# An antibody Fv against pyridoxamine 5'-phosphate oxidase

The starting design is an antibody Fv modelled against pyridoxamine 5'-phosphate oxidase from Mucilaginibacter. CDR-H1 and CDR-H2 lie along the target's N-terminal helix, CDR-H3 reaches a neighboring strand, and the light chain rests mainly on a helical patch further along the sequence.

Target: MSGHPTTESLKFFRDEINEVKTAMLTTYTADKGFSSRPMGTAEVDEQGDIWFFTSEHSEKASDISVENTVSLTYSDPKNHTYLSIMGEAELVNDKAKMQQLWNPFVKAFFPEGLEDPKLTLLKITPTDAEYWDGNSSSMVVLFNVLKAAVTGKKYDAGRHGKIAF

Starting design: VH: QVQLKQSGPGLVQPSQSLSITCTVSGFSLSLYKVHWVRQSPGKGLEWLGLIRAYGRTHYSPAFISRLSISEDNSKSQVFFKMNSLQADDTAIYFCARLKYVGFGDFFDYWGQGTSVTVSS VL: DIVMTQSQKFMSTTVGDRVSITCKASQNIGFYLAWYQQKPGQSPKLLIYSAEVRHTGVPDRFTGSGSGTDFTLTISNMQSEDLADYFCQQYLDLGRFTFGGGTKLEIK

Computed backbone of the complex, before any changes:
Amino acid sequence: MSGHPTTESLKFFRDEINEVKTAMLTTYTADKGFSSRPMGTAEVDEQGDIWFFTSEHSEKASDISVENTVSLTYSDPKNHTYLSIMGEAELVNDKAKMQQLWNPFVKAFFPEGLEDPKLTLLKITPTDAEYWDGNSSSMVVLFNVLKAAVTGKKYDAGRHGKIAF
Amino acid sequence: QVQLKQSGPGLVQPSQSLSITCTVSGFSLSLYKVHWVRQSPGKGLEWLGLIRAYGRTHYSPAFISRLSISEDNSKSQVFFKMNSLQADDTAIYFCARLKYVGFGDFFDYWGQGTSVTVSS
Amino acid sequence: DIVMTQSQKFMSTTVGDRVSITCKASQNIGFYLAWYQQKPGQSPKLLIYSAEVRHTGVPDRFTGSGSGTDFTLTISNMQSEDLADYFCQQYLDLGRFTFGGGTKLEIK
């Protein structure tokens, strides 16, 4: 049942992340509660893992050392598509991967480039995702269909679905 | 060893249809999008369109009335069809893989091209 | 549509020279620009993406610069194998990619 996405749902997942690019990353700790910040997606790899550049001294890096379950939200109001992702966060210090993913936007935050000692990668391994594809005019249909998701419309409907990883 | 291999005609009569098959290897169509681009002496490189997940197509407005792009993921094939060809549709037609890395959306691998001549 | 203009259709050069190819966008496209090299009878080959990032295997003599509306591809220490057509491409408007008209490098 769960365990990996279908071919079409993985393609949709990657397409929507790549088209939207910026997510809201939400972390949680018992002390602070929920904290959210915008994150520029560096890559969605072939396994569906989502990569970001970050600082290992950031609040988000501290939060995931305590509790690694996170939420990512991608919102595209123009196309009425929305993606809500649950996943497990990991800091990854991999210079080869950093070089592969390097771009001008990262340089604005890390002027020392790949030699910046604070620079690291954040890898999010998705466990669950939920999406809304409102090419139709009905958001009420989306909420009503949630209870009928057992009917087999969860990834093929084009209106709403779940992706199991 | 990423490859995009194209088949298709070299000569097409006016008002006829063009069909090209792009067969890919070394990557999965479920992971990477394949776009179509043509190159003509008068207009250079022109983006034509693609097919997305769940059969969703996106075509250049200039060609939307004449294009039909489909795919068969099980055969690793993307099918390009354009109707009502005229002389100014004479061009080299390419399929190309779009790769997204670090806010870069670029075509990292191209098919060999299919040279299409629309005779009078 | 975003119009990409390469004002020089041909440029004459000599091996060892520094050559600068320009590309102008009709509106601000940030860093969303790629450069391609195309040799006769071949498909385009990616050189630069994100305006300034060299693709894997591209020699250091190729440098991309610029942002917004004005972009430059510079070839330092021109080699004979660098004689080709060079095209810019914008991808700010996803699904509406447009290309420059190209600049052909030729021997003086």
């Amino acid at each position: 049942m769960s365990g990996h996405p279908t071919t079409e749902s993985l393609k949709f997942f990657r397409d929507e992340i790549n088209e939207v690019k910026t997510a809201m990353l939400t972390t949680y700790t018992a002390d602070k509660g929920f904290s959210s910040r915008p994150m520029g997606t560096a890559e969605v790899d072939e396994q569906g893992d989502i990569w970001f550049f970050t600082s290992e001294h950031s609040e988000k890096a501290s939060d995931i050392s305590v509790e690694n379950t996170v939420s990512l939200t991608y919102s595209d109001p123009k196309n009425h598509t929305y993606l809500s992702i649950m996943g497990e966060a990991e800091l990854v210090n991999d210079k080869a991967k950093m070089q592969q993913l390097w771009n001008p936007f990262v340089k604005a935050f890390f002027p020392e480039g790949l030699e910046d000692p604070k620079l690291t990668l954040l890898k999010i391994t998705p466990t669950d995702a939920e999406y809304w594809d409102g090419n139709s005019s009905s958001m009420v249909v989306l909420f009503n269909v949630l209870k009928a998701a057992v009917t087999g419309k969860k990834y093929d409907a084009g209106r709403h679905g779940k992706i199991a990883f | 060893q990423v490859q995009l291999k194209q088949s298709g005609p070299g000569l097409v009569q006016p008002s006829q249809s063009l069909s090209i098959t792009c067969t890919v290897s070394g990557f999965s169509l479920s992971l990477y999008k394949v776009h179509w681009v043509r190159q003509s002496p008068g207009k250079g490189l022109e983006w034509l369109g693609l097919i997305r997940a769940y059969g969703r197509t996106h075509y250049s407005p200039a060609f939307i009335s004449r294009l039909s792009i489909s795919e068969d993921n099980s055969k690793s094939q993307v099918f390009f069809k354009m109707n009502s060809l005229q002389a100014d549709d004479t061009a080299i037609y390419f399929c190309a893989r779009l790769k997204y890395v670090g806010f870069g959306d670029f075509f990292d691998y191209w098919g060999q091209g299919t040279s299409v001549t629309v005779s009078s | 549509d975003i119009v990409m203009t390469q004002s020089q259709k041909f440029m004459s050069t000599t091996v060892g020279d520094r050559v600068s190819i320009t590309c102008k966008a009709s509106q601000n496209i940030g860093f969303y620009l790629a450069w391609y090299q195309q040799k006769p009878g071949q498909s385009p080959k990616l050189l630069i993406y994100s305006a300034e990032v060299r693709h894997t295997g591209v020699p250091d003599r190729f440098t991309g610069s610029g942002s917004g509306t004005d972009f430059t591809l510079t070839i330092s220490n021109m080699q004979s194998e660098d004689l080709a057509d060079y095209f810019c491409q914008q991808y700010l408007d996803l699904g509406r990619f447009t290309f420059g008209g190209g600049t052909k490098l030729e021997i003086k």

All structures and effects on binding described here are computed, and none has been measured. Binder residues carry H: or L: for the heavy or light chain, and target residues have no prefix. Numbering is sequential along each chain. Each mutant is made from, and compared with, the best design so far, called the baseline.

## CDR-H1 and CDR-H3, from helix to strand

The first mutant, H:L31E, replaces a leucine that lies against Leu10, Arg14 and Glu46 and hydrogen-bonds to Arg14 through its backbone. Predicted affinity for the target worsens greatly, and the edit is dropped. The mutant cannot be placed reliably on the target. Plausibly, glutamate gives up nonpolar contact and is repelled by Glu46, despite the nearby arginine.

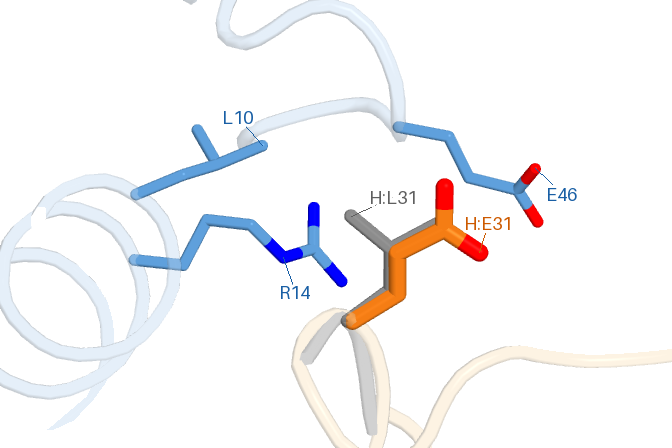
H:L31E laid onto the earlier design's pose, with the old side chain gray, the new one orange, and target Leu10, Arg14 and Glu46 blue. Each close-up shows one of several predicted models, with close polar atoms joined by dashes; the text counts only contacts that most of the models share.

H:Y100L + H:G102Y alters a tyrosine resting on Asn18 and Lys21 and a glycine whose backbone hydrogen-bonds to that of Ala42. With this pair, computed binding is down against the baseline. No trustworthy pose emerges. Losing the ring or crowding the strand could each be responsible, and the pair does not separate them.

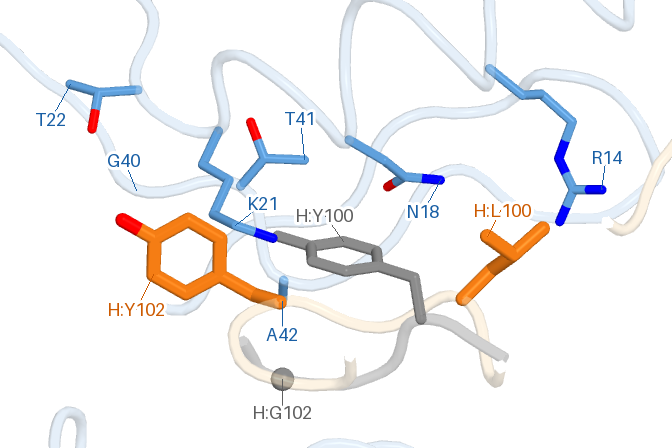
H:Y100L + H:G102Y with target Asn18, Lys21, Thr41 and Ala42.

H:V101L lengthens a CDR-H3 valine that touches the target's Leu101. According to the structural model, the edit increases binding, and it enters the baseline. The new leucine lies against Glu43 on the strand. Its extra reach probably lets it cover the aliphatic part of that glutamate.

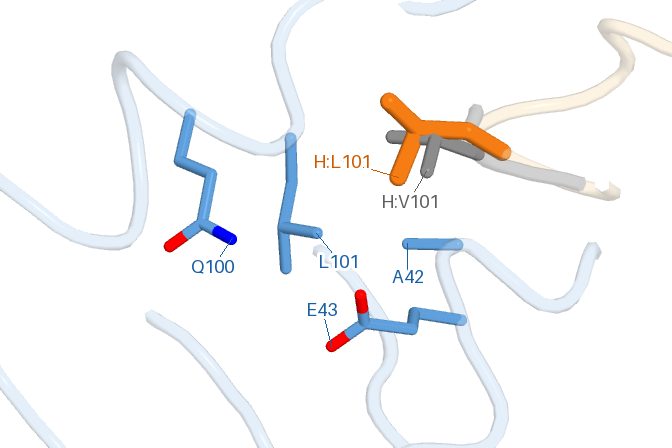
H:V101L with target Ala42, Glu43, Gln100 and Leu101.

## The aromatic contacts of CDR-H2 and CDR-H3

H:Y54R replaces a tyrosine that sits against Glu8 and Phe12, with a hydrogen bond from its backbone to Glu8. Predicted affinity worsens sharply. There is no dependable pose to inspect, but any attraction between arginine and Glu8 seems a poor exchange for a ring beside Phe12.

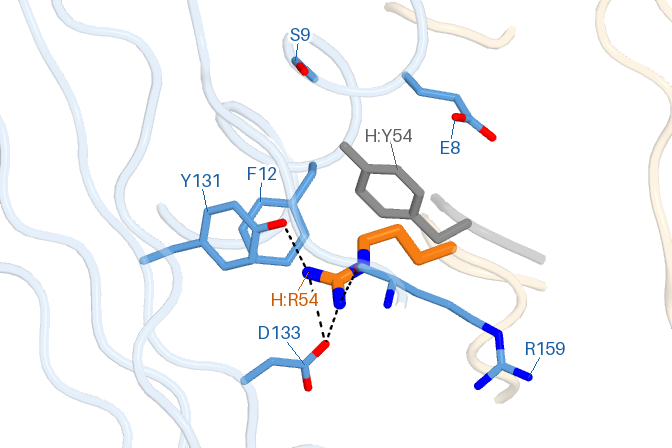
H:Y54R with target Glu8, Phe12, Tyr131, Asp133 and Arg159.

H:Y54R + H:F103S repeats that edit and also removes a CDR-H3 ring that covers Gly40 and Phe105. Modelled binding is far down against the baseline, and the binder's position is again uncertain. Since the arginine alone is so costly, this says little about the serine.

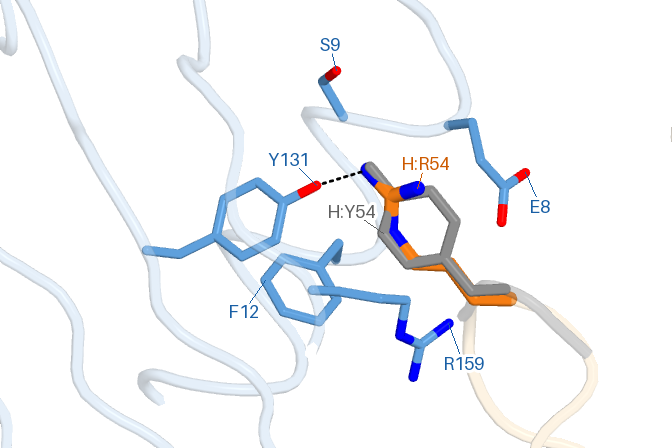
H:Y54R with target Glu8, Ser9, Phe12, Tyr131 and Arg159.

H:L31Q + H:Y54W puts an amide in place of the leucine on Arg14 and Glu46, and a larger ring in place of the tyrosine on Glu8 and Phe12. In the model, the pair greatly decreases binding and yields no convincing complex. Glutamine may be too polar, tryptophan too bulky, or both.

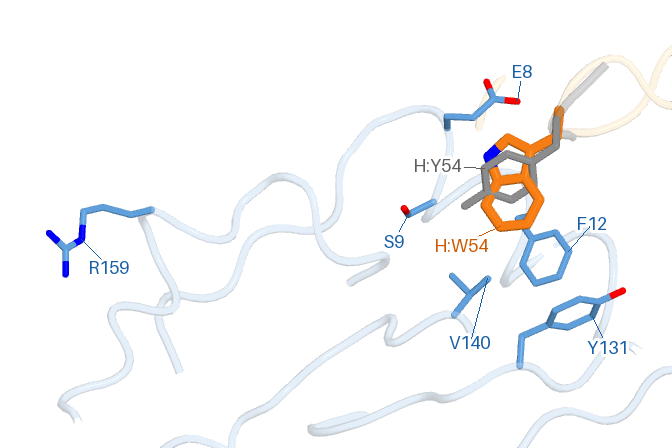
H:Y54W with target Glu8, Phe12, Tyr131, Val140 and Arg159.

H:Y54H tries a smaller ring at the same contact with Glu8 and Phe12. Expected affinity worsens greatly, with no reliable placement. Taken with the arginine and the tryptophan-containing pair, this suggests that the site depends on tyrosine's particular size and chemistry, and that aromaticity alone is insufficient.

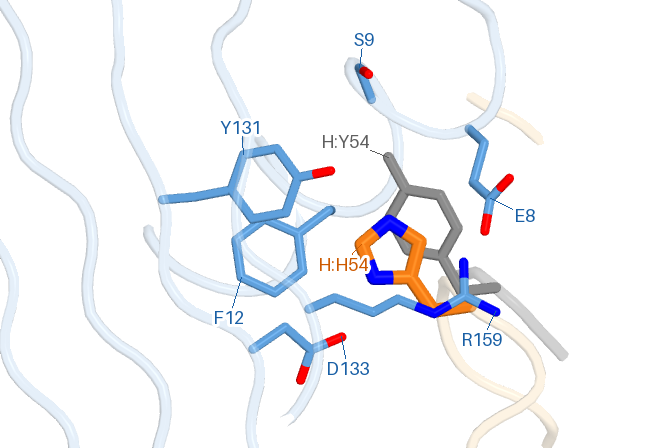
H:Y54H with target Glu8, Ser9, Phe12 and Tyr131.

H:R52Y + H:F103L exchanges an arginine salt-bridged to Glu19 and the phenylalanine over Gly40 and Phe105. Computed binding falls far below the baseline, which still carries only H:V101L. The pose is unresolved. A lost charge pair and a smaller nonpolar surface are both reasonable causes, but neither is isolated.

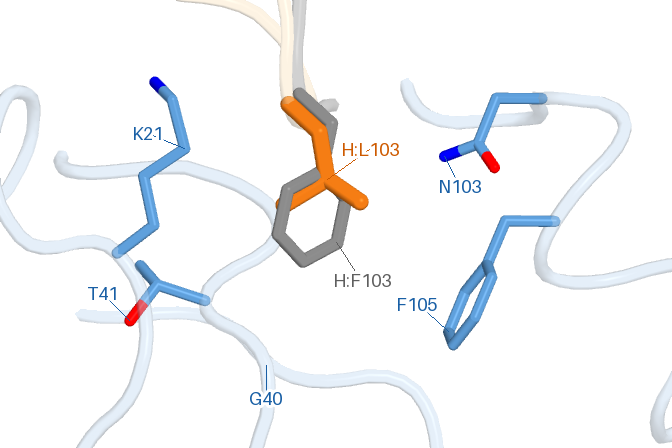
H:F103L with target Lys21, Gly40, Thr41, Asn103 and Phe105.

## Around Glu19 and Lys21

H:D105L removes the CDR-H3 aspartate that forms a salt bridge with Lys21. According to the model, binding is essentially unaffected, so the baseline stays. The leucine finds no lasting partner. Meanwhile H:Tyr100 gains contact with Lys21 and Glu43 and a hydrogen bond to the Thr41 backbone, while H:Phe103 leaves Phe105. These gains and losses may roughly cancel.

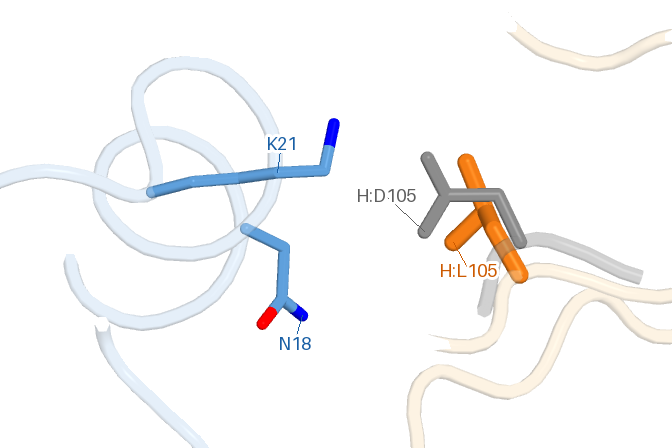
H:D105L with target Asn18 and Lys21.

L:G95Y adds a ring to CDR-L3, where the glycine has no persistent contact with the target. Predicted affinity improves, and the edit joins H:V101L in the baseline. The tyrosine leans on Glu19 and hydrogen-bonds to it. Elsewhere, H:Arg52 gains a salt bridge and close contact with Asp15, and H:Tyr100 meets Lys21. The ring probably fills unused space and may help seat the neighboring loops.

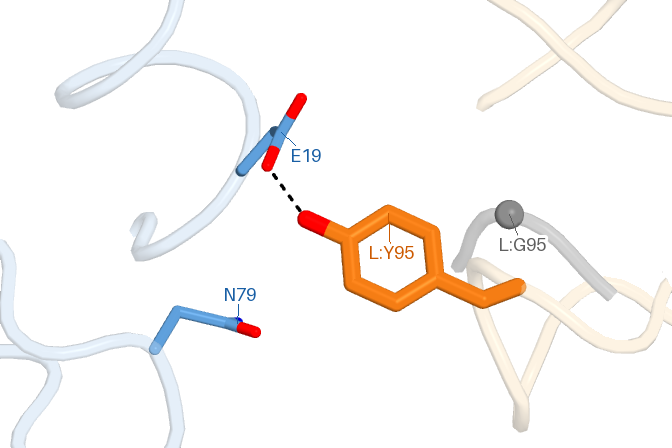
L:G95Y with target Glu19 and Asn79.

## CDR-H1 along the N-terminal helix

H:S30L + H:K33S changes a serine that only grazes Thr7, Leu10, Lys11 and Arg14, and a lysine salt-bridged to Asp15 and Glu19. Modelled binding is about level with the baseline, and neither edit is kept. H:Leu30 reaches Thr6 and Glu8, whereas H:Ser33 loses the salt bridges and merely brushes Lys11. New packing may offset the lost charge, although contacts also shift across the heavy-chain loops.

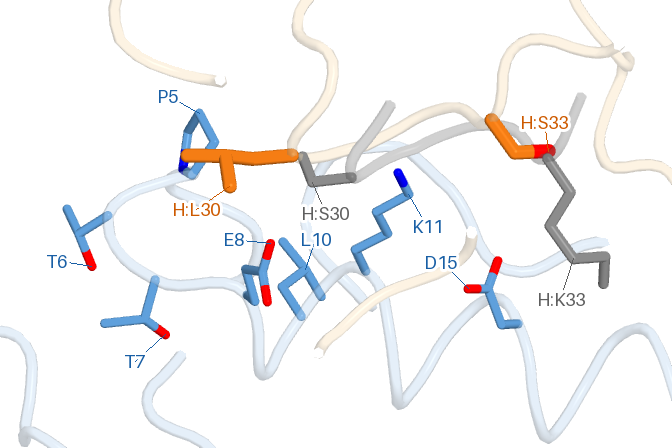
H:S30L + H:K33S with target Thr6, Glu8, Lys11 and Asp15.

H:L31A trims the leucine lying on Arg14 and Glu46. The model predicts decreased binding, so leucine stays. Alanine keeps the backbone hydrogen bond to Arg14 and still touches Glu46, but no longer lies against the arginine. H:Tyr54 also loses its contact with Tyr131, which H:Arg56 now hydrogen-bonds. Alongside the glutamate and glutamine mutants, this points to a need for nonpolar bulk.

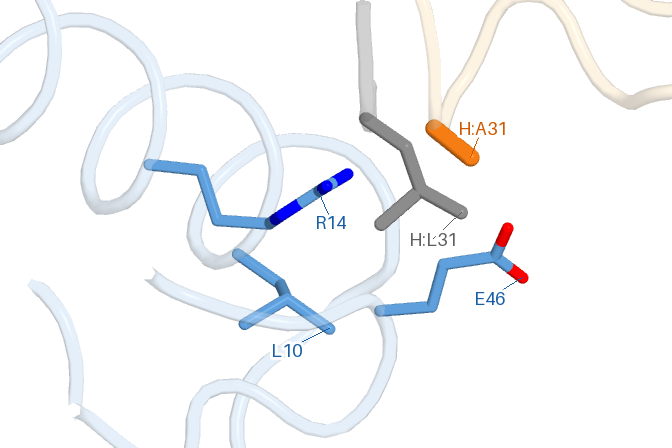
H:L31A with target Leu10, Arg14 and Glu46.

H:L29K puts a charge in place of a leucine that makes only glancing contact with Lys11. Computed affinity worsens severely, and no credible pose remains. So slight a contact does not explain the result. This position usually points into the antibody core, so lysine may disturb the shape of CDR-H1.

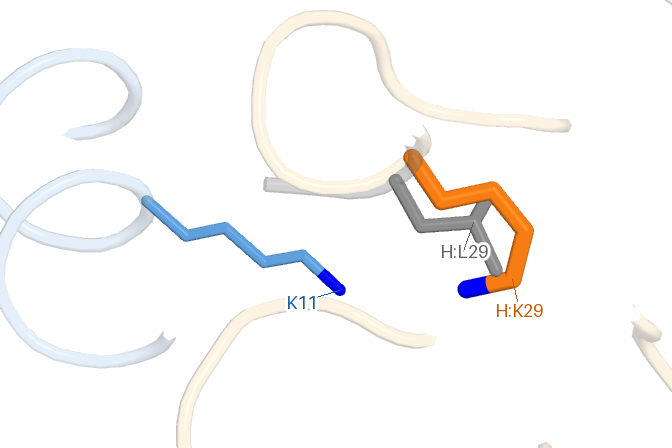
H:L29K with target Lys11.

## The flank of CDR-H3

H:G102N gives a side chain to the glycine that pairs with the Ala42 backbone. Predicted binding is down against the baseline. The backbone bond survives, and the asparagine even touches and hydrogen-bonds to Asn103, but H:Tyr54 loses Tyr131 and H:Tyr100 loses Lys21. A side chain here may strain the loop or shift the binder, which would also fit the earlier pair containing H:G102Y.

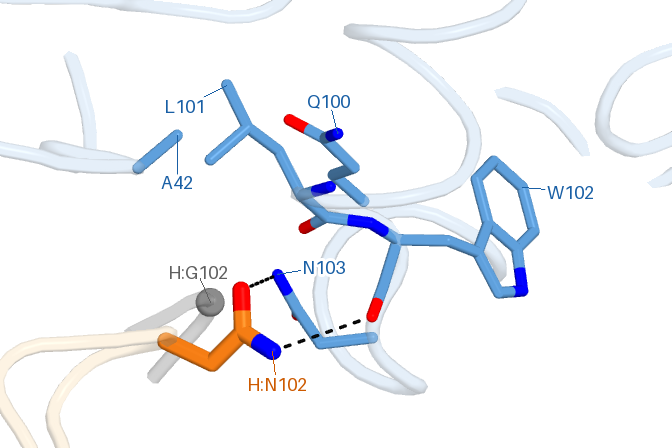
H:G102N with target Ala42, Trp102 and Asn103.

H:D105Y swaps the aspartate paired with Lys21 for an aromatic residue. In the model this leaves binding about the same, and the aspartate is retained. The tyrosine lies across Asn18 and Lys21 and hydrogen-bonds to the Asn18 backbone. As with leucine, other contacts seem able to stand in for the salt bridge.

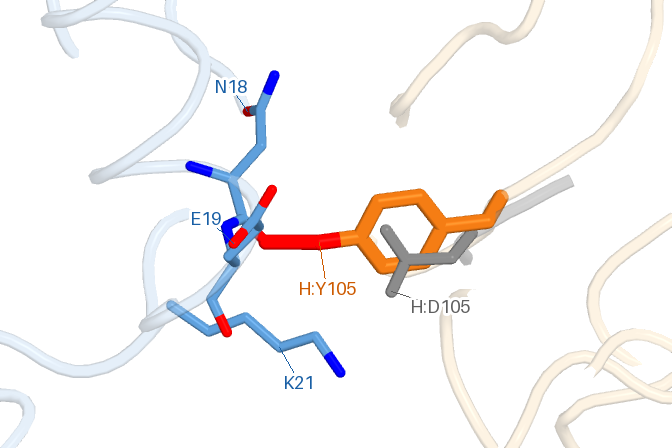
H:D105Y with target Asn18, Glu19 and Lys21.

## The acidic face of the helix

H:K33R + H:R52K exchanges the basic residues facing the helix. In the baseline, H:Lys33 pairs with Asp15 and Glu19, and H:Arg52 with Asp15, Glu16 and Glu19. Predicted affinity improves, and both edits are carried forward.

H:Arg33 keeps the bridge to Asp15, lies along Lys11 and hydrogen-bonds to its backbone, while H:Lys52 touches Asp15 and bridges to Glu19. Nearby, H:Tyr54 gains contact with Ser9 and H:Asn73 bonds to Lys11, although H:Tyr100 lets go of Lys21 and Thr41. The pair may fit the helix better while conserving charge, but neither edit can be credited alone.

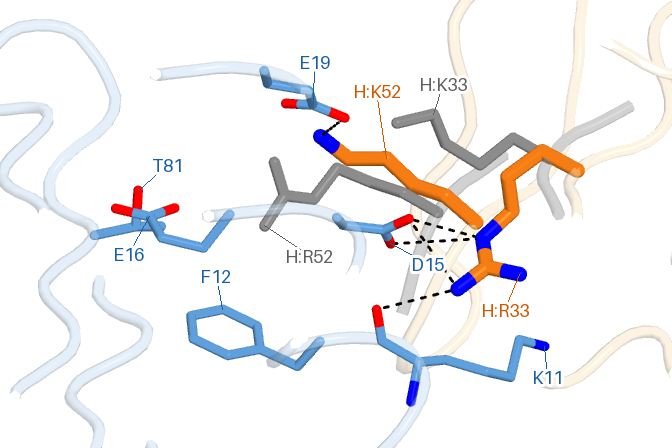
H:K33R + H:R52K with target Lys11, Asp15, Glu16 and Glu19.

## The interface as a whole

The best design of the series carries H:K33R + H:R52K + H:V101L + L:G95Y. It is predicted to bind far better than the start, and its interface is modelled with confidence.

Final design: VH: QVQLKQSGPGLVQPSQSLSITCTVSGFSLSLYRVHWVRQSPGKGLEWLGLIKAYGRTHYSPAFISRLSISEDNSKSQVFFKMNSLQADDTAIYFCARLKYLGFGDFFDYWGQGTSVTVSS VL: DIVMTQSQKFMSTTVGDRVSITCKASQNIGFYLAWYQQKPGQSPKLLIYSAEVRHTGVPDRFTGSGSGTDFTLTISNMQSEDLADYFCQQYLDLYRFTFGGGTKLEIK

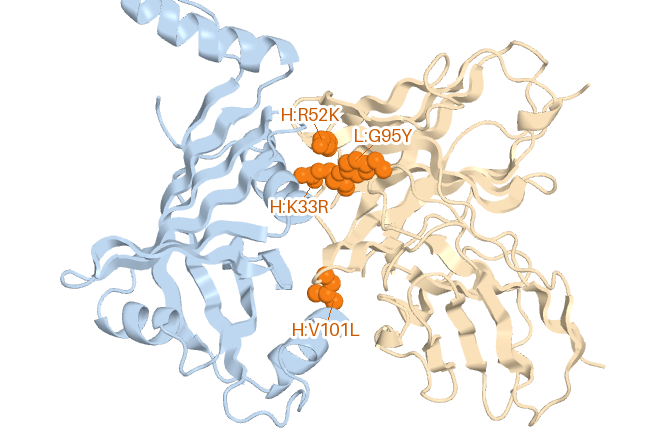
The final complex, with the target pale blue, the binder pale orange, and side chains that differ from the start as orange spheres.

Along the N-terminal helix, the predictions favor a nonpolar leucine at H:31 against Arg14 and nearby Glu46, and tyrosine at H:54 among Glu8, Phe12 and Tyr131. Facing Asp15 and Glu19, they favor arginine at H:33 together with lysine at H:52, joined by a hydrogen-bonding tyrosine at L:95. At the strand they favor leucine at H:101 and glycine at H:102. The rings at H:100 and H:103 are sensible to keep, although they are changed only in paired edits.

H:105 is permissive, with aspartate, leucine and tyrosine giving similar predicted binding. The changes to avoid are a charge at H:29, an acidic or much smaller residue at H:31, replacement of H:Tyr54, and added bulk at H:102, even where that bulk makes new contacts of its own.